Mutations in a minibinder against a Psychrobacter helix-turn-helix transcriptional regulator

The target was a helix-turn-helix transcriptional regulator from Psychrobacter.

Target sequence: MSNSSSIQSVHLKRIEHYVYLHLENPALTPAMVAAACHISVRYLHKLFAELPYSFSEWVKELRLKQANHILKTKSYVTIDEVAHRVGYGDQGYFSRIYKQHFGYTPRDTPSTSTSTSTSTSTR

Starting binder sequence: MDEILRMLKEEYNGRYARKLYEAYLRLERETGRKISKEEFDEALDAVTSIDIDDVDGMYEAFRRWFNR

Predicted complex (target, then binder):
Amino acid sequence: MSNSSSIQSVHLKRIEHYVYLHLENPALTPAMVAAACHISVRYLHKLFAELPYSFSEWVKELRLKQANHILKTKSYVTIDEVAHRVGYGDQGYFSRIYKQHFGYTPRDTPSTSTSTSTSTSTR
Amino acid sequence: MDEILRMLKEEYNGRYARKLYEAYLRLERETGRKISKEEFDEALDAVTSIDIDDVDGMYEAFRRWFNR
Repeated sequence: MSNSSSIQSVHLKRIEHYVYLHLENPALTPAMVAAACHISVRYLHKLFAELPYSFSEWVKELRLKQANHILKTKSYVTIDEVAHRVGYGDQGYFSRIYKQHFGYTPRDTPSTSTSTSTSTSTR
Repeated sequence: MDEILRMLKEEYNGRYARKLYEAYLRLERETGRKISKEEFDEALDAVTSIDIDDVDGMYEAFRRWFNR
């Protein structure tokens, strides 16, 4: 069991926790996260070098997954509101990357709402 | 050059090392000067606006640092 693996895991968990709490901030940068976690930007990128994704790709995935969750359970939220809640100020950009990730637009997200039955036909 | 690439490969995986080296090569080409391993190592510690997925942005951040 490697001690460096355990230390890296602690730092990654701190980064994960901070990013999750600040996901709505469109100015969330590697510099901001590194400062909050008391590590250098260089070290932050070194930590992500061990992963199959970059910091930026990881944040994007988190935002899109959170948006998908909101849209699947939505009642009264607009696409613009969802984009804003997950840290995107440009709905057009958000919709494009969302579709690239999930294969459907935010509007076309399958709902898990109890108000939606299997008797509803596709239009 | 090889010394900088070796440093990058020791610290990062091949994906990150290649992106950083690409920015370094562009910097060397555009400025016409050889940047030592020690100078680039210092820049890596100092430049906080590096986005590893944006080679153009990395180049610009390094260029600004070396022009200070």

Nothing here was measured; every structure and every outcome is a prediction.

The first mutant carried p.Ser49Glu in the binder's helix 3, where the serine had no stable contact with the target. Here the mutation raised predicted binding, and the mutant became the current lead. The glutamate found no stable partner either, so the contacts did not explain the gain.

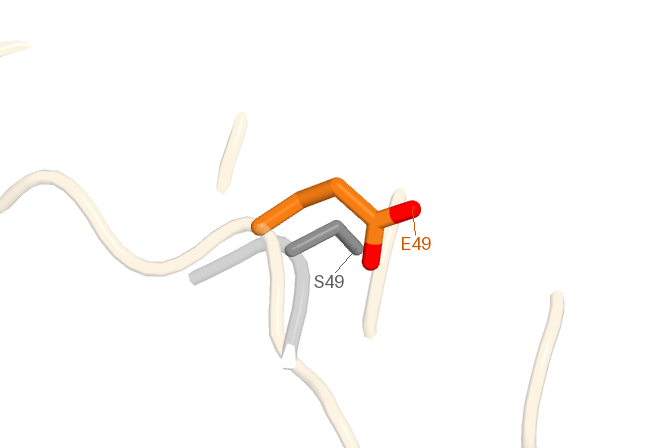
Close-up of p.Ser49Glu with no target residue near enough to draw; in close-ups the old side chain is gray, the new one orange and target residues blue. Each close-up shows one of several predicted models, with close polar atoms joined by dashes; a bond that most other predictions lack is treated as absent in the text.

The next mutant combined p.Tyr12Lys, p.Tyr16Arg and p.Ile52Val. The binder's loop residue Tyr12 had rested against target His45, Lys46 and Ala49, its helix 2 residue Tyr16 against His45, Phe48, Ala49 and Ser54, and its loop residue Ile52 against Ser54. For the binder in complex with the target, this variant was predicted to be strongly affinity-reducing. No reliable binding arrangement emerged. Trading two aromatic rings for positive charges near target Lys46 may have been costly, but the mutations were not separated.

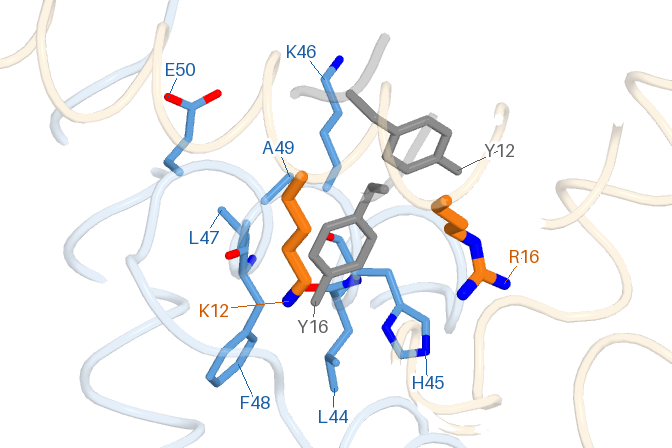
Overlay of p.Tyr16Arg and p.Tyr12Lys beside target His45, Lys46, Phe48 and Ala49.

Another mutant paired p.Glu11Asp with p.Tyr16Phe. Glu11, in binder helix 1, had formed a salt bridge with target Arg42 and leaned on Lys46, while Tyr16 had covered His45, Phe48, Ala49 and Ser54. The predicted binding outcome, with the current lead as the point of comparison, was a gain, and both mutations were kept. Asp11 formed salt bridges with both Arg42 and Lys46, plus a backbone-to-backbone hydrogen bond with Lys46. Phe16 retained His45 and Ser54, and binder Tyr12 let go of Lys46 and Ala49. Binder Asn13 moved its hydrogen bond from the backbone of target Ala49 to that of Leu51 and settled against Tyr53 and Ser54. The shorter acid may have fitted the basic pair better, though neither mutation could be credited alone.

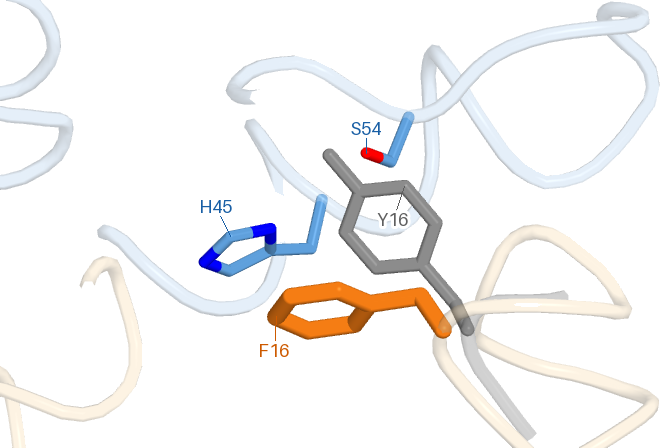
Overlay of p.Tyr16Phe beside target His45 and Ser54.

The mutations p.Arg29Glu and p.Asp51Ile came together. Arg29, in binder helix 2, had no lasting target contact, whereas the loop residue Asp51 lay against target Thr29 and Pro30 and made a backbone hydrogen bond to Ser56. Here the pair sharply lowered predicted binding. The complex could not be modelled with confidence. Either the charge reversal or a beta-branched side chain straining the loop could have been responsible.

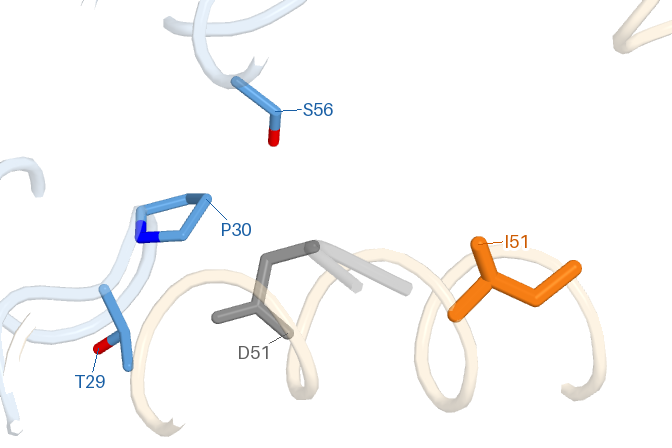
Overlay of p.Asp51Ile beside target Thr29, Pro30 and Ser56.

The mutation p.Asp53Arg replaced a binder loop aspartate that sat close to the like charge of target Glu57. For the binder in this complex, the variant was a strongly affinity-reducing change in the prediction. No dependable placement was found, although arginine might have seemed a natural partner for Glu57. Target Lys60 also lay in this region and may have disfavored a positive charge.

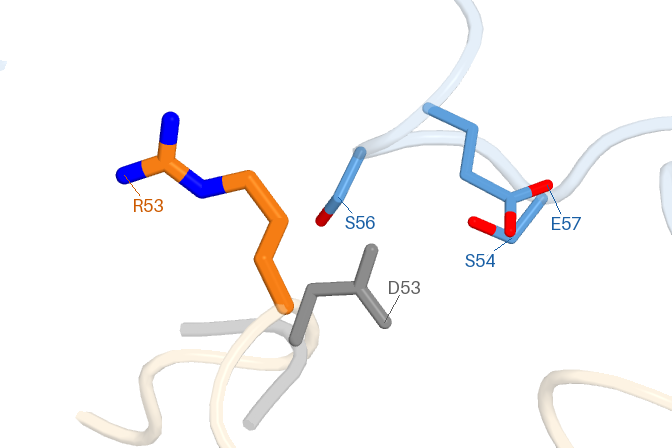
Overlay of p.Asp53Arg beside target Ser54, Ser56 and Glu57.

In binder helix 2, p.Phe16Pro removed the ring that lay against target His45 and Ser54. The predicted outcome, set against the current lead, was a large loss. The binder had no well-defined position on the target. Proline offers less packing surface and lacks the backbone amide hydrogen used in helical bonding, so it probably disturbed both the contact and the helix.

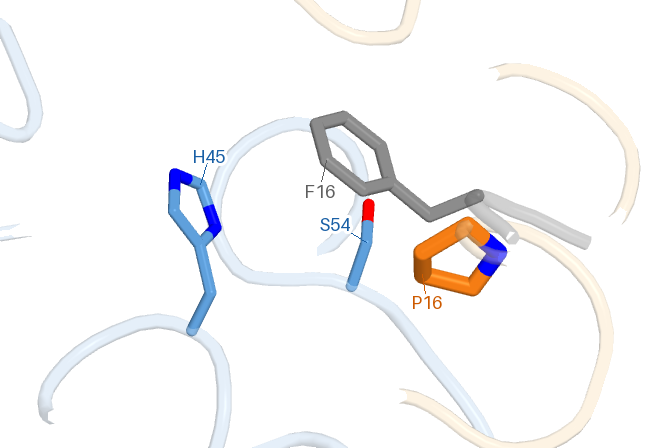
Overlay of p.Phe16Pro beside target His45 and Ser54.

The mutation p.Tyr12Glu changed the binder loop residue that rested on target His45. Here it greatly lowered predicted binding, and no convincing complex formed in the model. Both charges had now fared badly at this position, glutamate alone and lysine in combination, which suggested that His45 was better served by a broad aromatic surface.

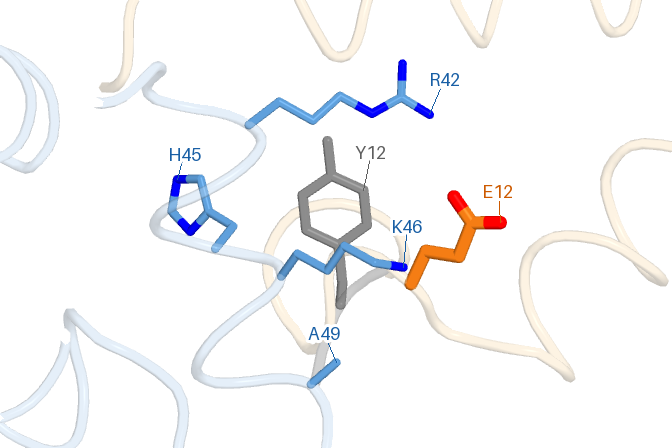
Overlay of p.Tyr12Glu beside target Arg42, His45, Lys46 and Ala49.

A triple mutant brought p.Glu10Ile, p.Asp51Leu and p.Asp53Glu. In the binder, Glu10 of helix 1 had only grazed target Ala49, Asp51 had contacted Thr29, Pro30 and Ser56, and Asp53 had sat near Glu57. For the complex, this variant was computed to be strongly affinity-reducing. Its placement was too uncertain to show contacts. A longer acid at binder position 53 might have increased repulsion from target Glu57, but the cause was not isolated.

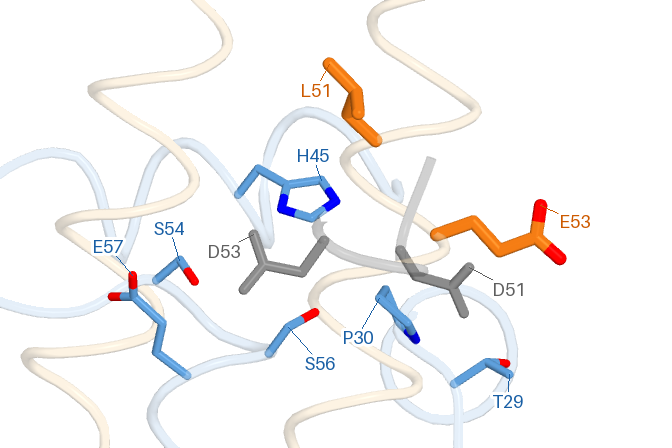
Overlay of p.Asp53Glu and p.Asp51Leu beside target Thr29, Pro30, Ser56 and Glu57.

The following mutant joined p.Asp11Tyr to p.Asp51Leu. Binder Asp11 had paired with target Arg42 and Lys46, and binder Asp51 had the same contacts with Thr29, Pro30 and Ser56. Relative to the current lead, the predicted outcome was a heavy loss. No trustworthy arrangement appeared. Tyrosine could not supply the negative charge for those salt bridges, a plausible cause, although the leucine's share was unknown.

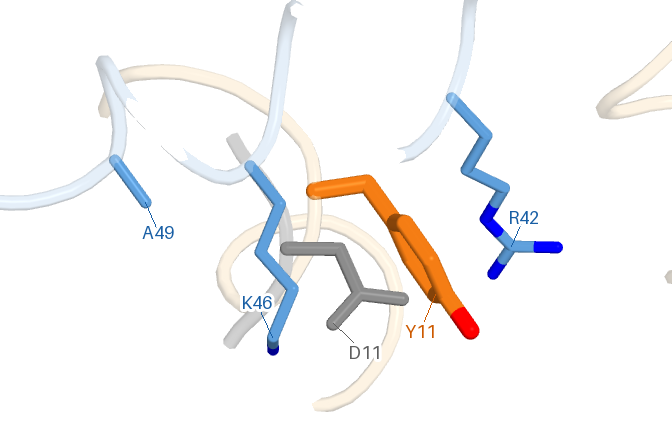
Overlay of p.Asp11Tyr beside target Arg42, Lys46 and Ala49.

In binder helix 3, p.Asp41Arg altered a residue that held target Arg42 through a salt bridge and a backbone hydrogen bond. Here the mutation lowered predicted binding by a wide margin. The model could not place the binder reliably, most likely because an attractive charge pair had become two arginines facing each other.

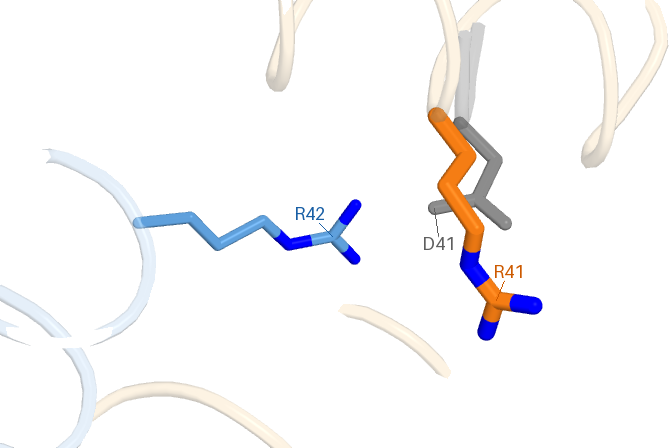
Overlay of p.Asp41Arg beside target Arg42.

The single mutation p.Asp11Ile replaced the binder acid that bridged target Arg42 and Lys46 and shared a backbone hydrogen bond with the latter. For the bound pair, this variant was predicted to be strongly affinity-reducing. Ile11 merely brushed Arg42, His45, Lys46 and Ala49. Binder Leu44 lost target Arg42 and binder Thr48 lost target Val41, while binder Asp53 gained a salt bridge with Lys60. As with tyrosine, an uncharged side chain apparently could not stand in for the acid beside this basic patch.

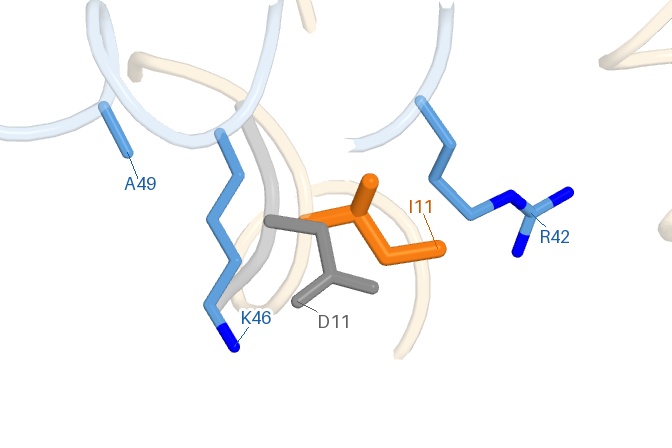
Close-up of p.Asp11Ile beside target Arg42, Lys46 and Ala49.

The mutation p.Asn13Tyr changed a binder loop residue that hydrogen bonded to the backbone of target Leu51 and lay against Tyr53 and Ser54. The predicted outcome, compared with the current lead, was a large loss. No clear binding arrangement remained. The ring was probably too bulky to reproduce the small amide's fit against the target loop.

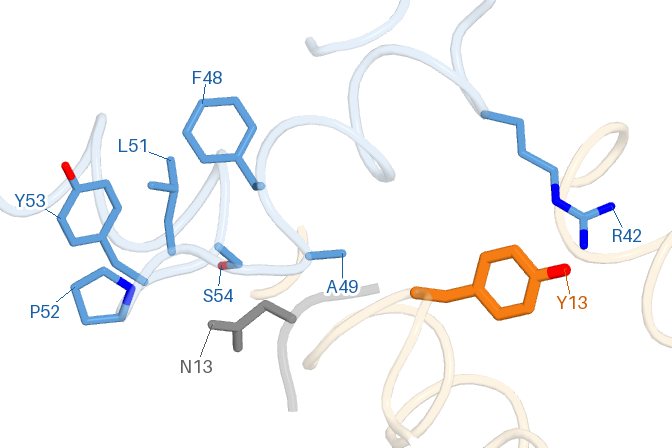
Overlay of p.Asn13Tyr beside target Leu51, Pro52, Tyr53 and Ser54.

At the same position, p.Asn13Gly removed the side chain from its place beside target Leu51, Tyr53 and Ser54. Here the mutation steeply lowered predicted binding, again leaving the binder's position unresolved. Since glycine adds no bulk, crowding could not explain both results. The likely common cause was the loss of asparagine's particular hydrogen bonding and packing.

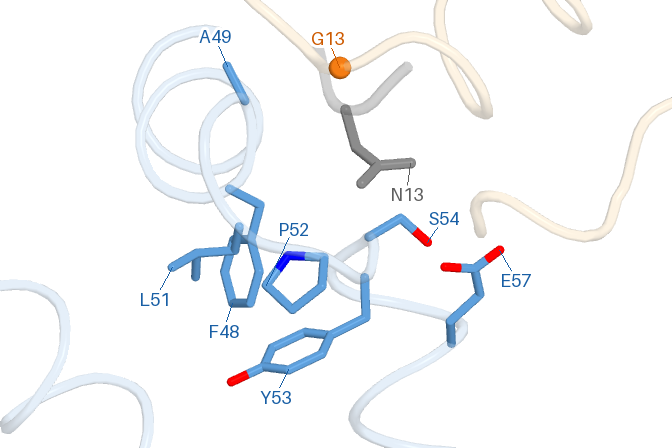
Overlay of p.Asn13Gly beside target Leu51, Pro52, Tyr53 and Ser54.

Another mutant combined p.Arg15Tyr, p.Asp45Glu and p.Asp53His. Arg15, in binder helix 2, had bonded to the backbone of target Pro52 and formed a salt bridge with Glu57. Asp45, in binder helix 3, had paired with target Arg42, and binder Asp53 had lain near Glu57. For the complex, the variant was a strongly affinity-reducing change by prediction. It yielded no credible placement. Losing the arginine's polar links was one possible reason, but any of the mutations could have contributed.

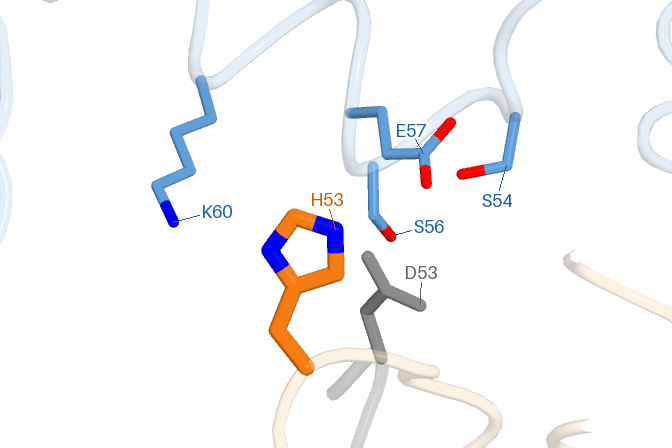
Overlay of p.Asp53His beside target Ser54, Ser56, Glu57 and Lys60.

In binder helix 3, p.Thr48Met replaced a threonine that rested on target Val41. The predicted outcome, with the current lead as reference, was a gain, and the mutation was carried forward. Met48 lay against target His45 and made a backbone hydrogen bond to it. Binder Glu49 now touched target Ala31 and shared a backbone hydrogen bond with it, and binder Asp11 added packing against Arg42. In exchange, binder Phe16, Leu44 and Asp51 lost their packing on target His45, Arg42 and Pro30, respectively. The long, flexible methionine seemed to take over part of the covering of His45 and to reseat its helix.

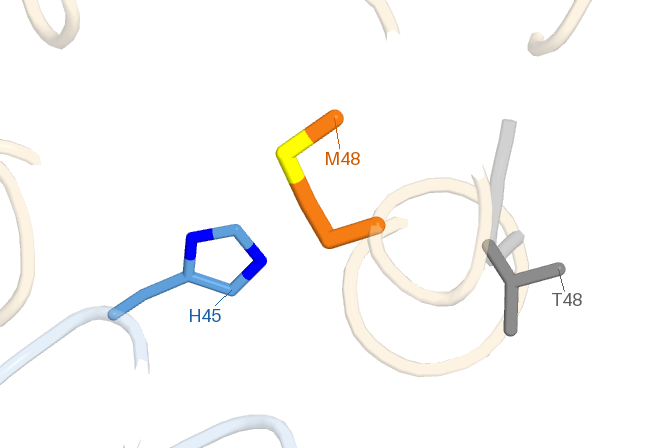
Overlay of p.Thr48Met beside target His45.

A further mutant carried p.Arg6Glu, p.Asp51Leu and p.Gly57Glu. Binder Arg6 in helix 1 and Gly57 in helix 4 had no stable target contacts, and binder Asp51 hydrogen bonded to target Ser56. Here the combination raised predicted binding and became the current lead. Leu51 nestled against target Pro30, Phe55, Ser56 and Val59. Binder Glu6 stayed free of the target, binder Glu57 just grazed Tyr93, and binder Asp11 lost its backbone bond to Lys46. Leucine on this largely hydrophobic patch was an appealing explanation, but it was never tested alone. Its earlier appearances in losing mutants may have reflected the accompanying mutations or the absence of Met48.

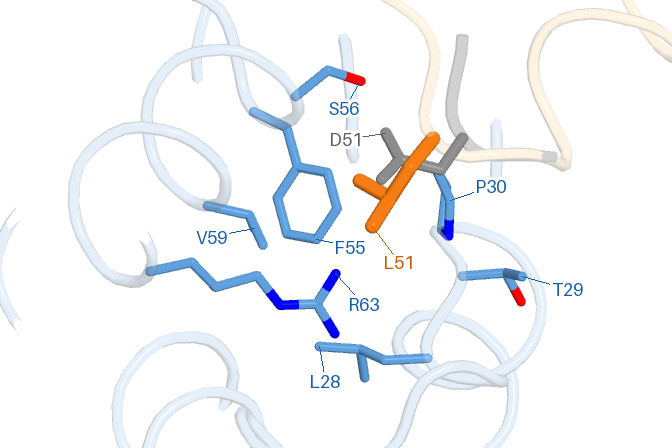
Close-up of p.Asp51Leu beside target Pro30, Phe55, Ser56 and Val59.

The mutation p.Asp53Tyr changed a binder loop residue that by now lay against target Ser56 and Glu57 and formed a salt bridge with Lys60. For the binder in complex with the target, this variant was predicted to be affinity-reducing, and it was not kept. Tyr53 rested on Glu57 and Lys60 but lacked the salt bridge and the Ser56 contact. Together with the arginine result, this suggested that a short acid near Lys60 was worth its proximity to Glu57.

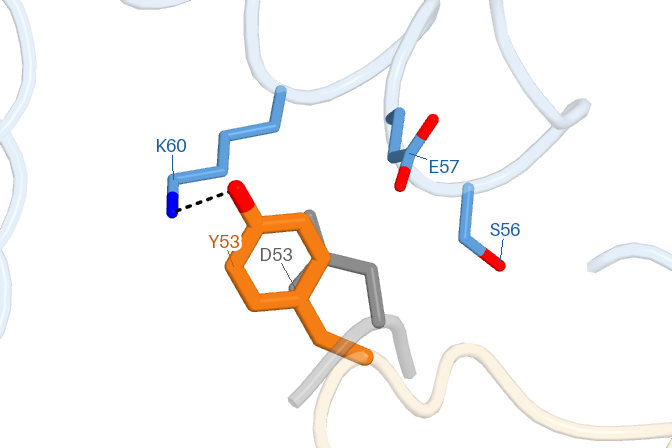
Close-up of p.Asp53Tyr beside target Ser56, Glu57 and Lys60.

The best design overall carried p.Arg6Glu, p.Glu11Asp, p.Tyr16Phe, p.Thr48Met, p.Ser49Glu, p.Asp51Leu and p.Gly57Glu. Its predicted binding was far better than that of the starting binder, and its interface was modelled with confidence.

Final binder sequence: MDEILEMLKEDYNGRFARKLYEAYLRLERETGRKISKEEFDEALDAVMEILIDDVDEMYEAFRRWFNR

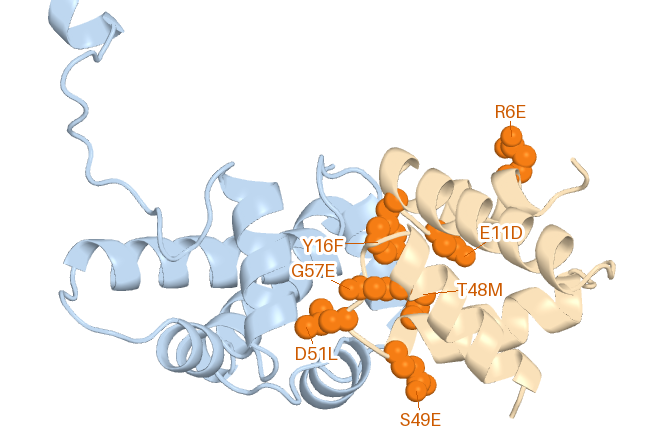
The whole final complex, with the target pale blue, the binder pale orange and side chains that differ from the start as orange spheres.

The predictions favored acids facing the target's basic residues: binder Asp41 and Asp45 at Arg42, Asp11 at Lys46, and Asp53 at Lys60. Target Glu57 was met by positive charges from binder Arg15 and Lys19. Target His45 was best covered by the aromatic Tyr12 and the flexible Met48, with Phe16 nearby on Ser54. The target loop from Leu51 to Ser54 suited the small amide of binder Asn13, while Arg15 bonded to the backbone of Pro52. The patch around target Pro30, Phe55 and Val59 accepted leucine at binder position 51, though that evidence came only from a combination, and binder Glu49 and Ile52 added backbone bonds to Ala31 and Ser56.

The predictions disfavored a hydrophobic residue at binder position 11, a charge at 12, tyrosine or glycine at 13, proline at 16, arginine at 41, and arginine or tyrosine at 53.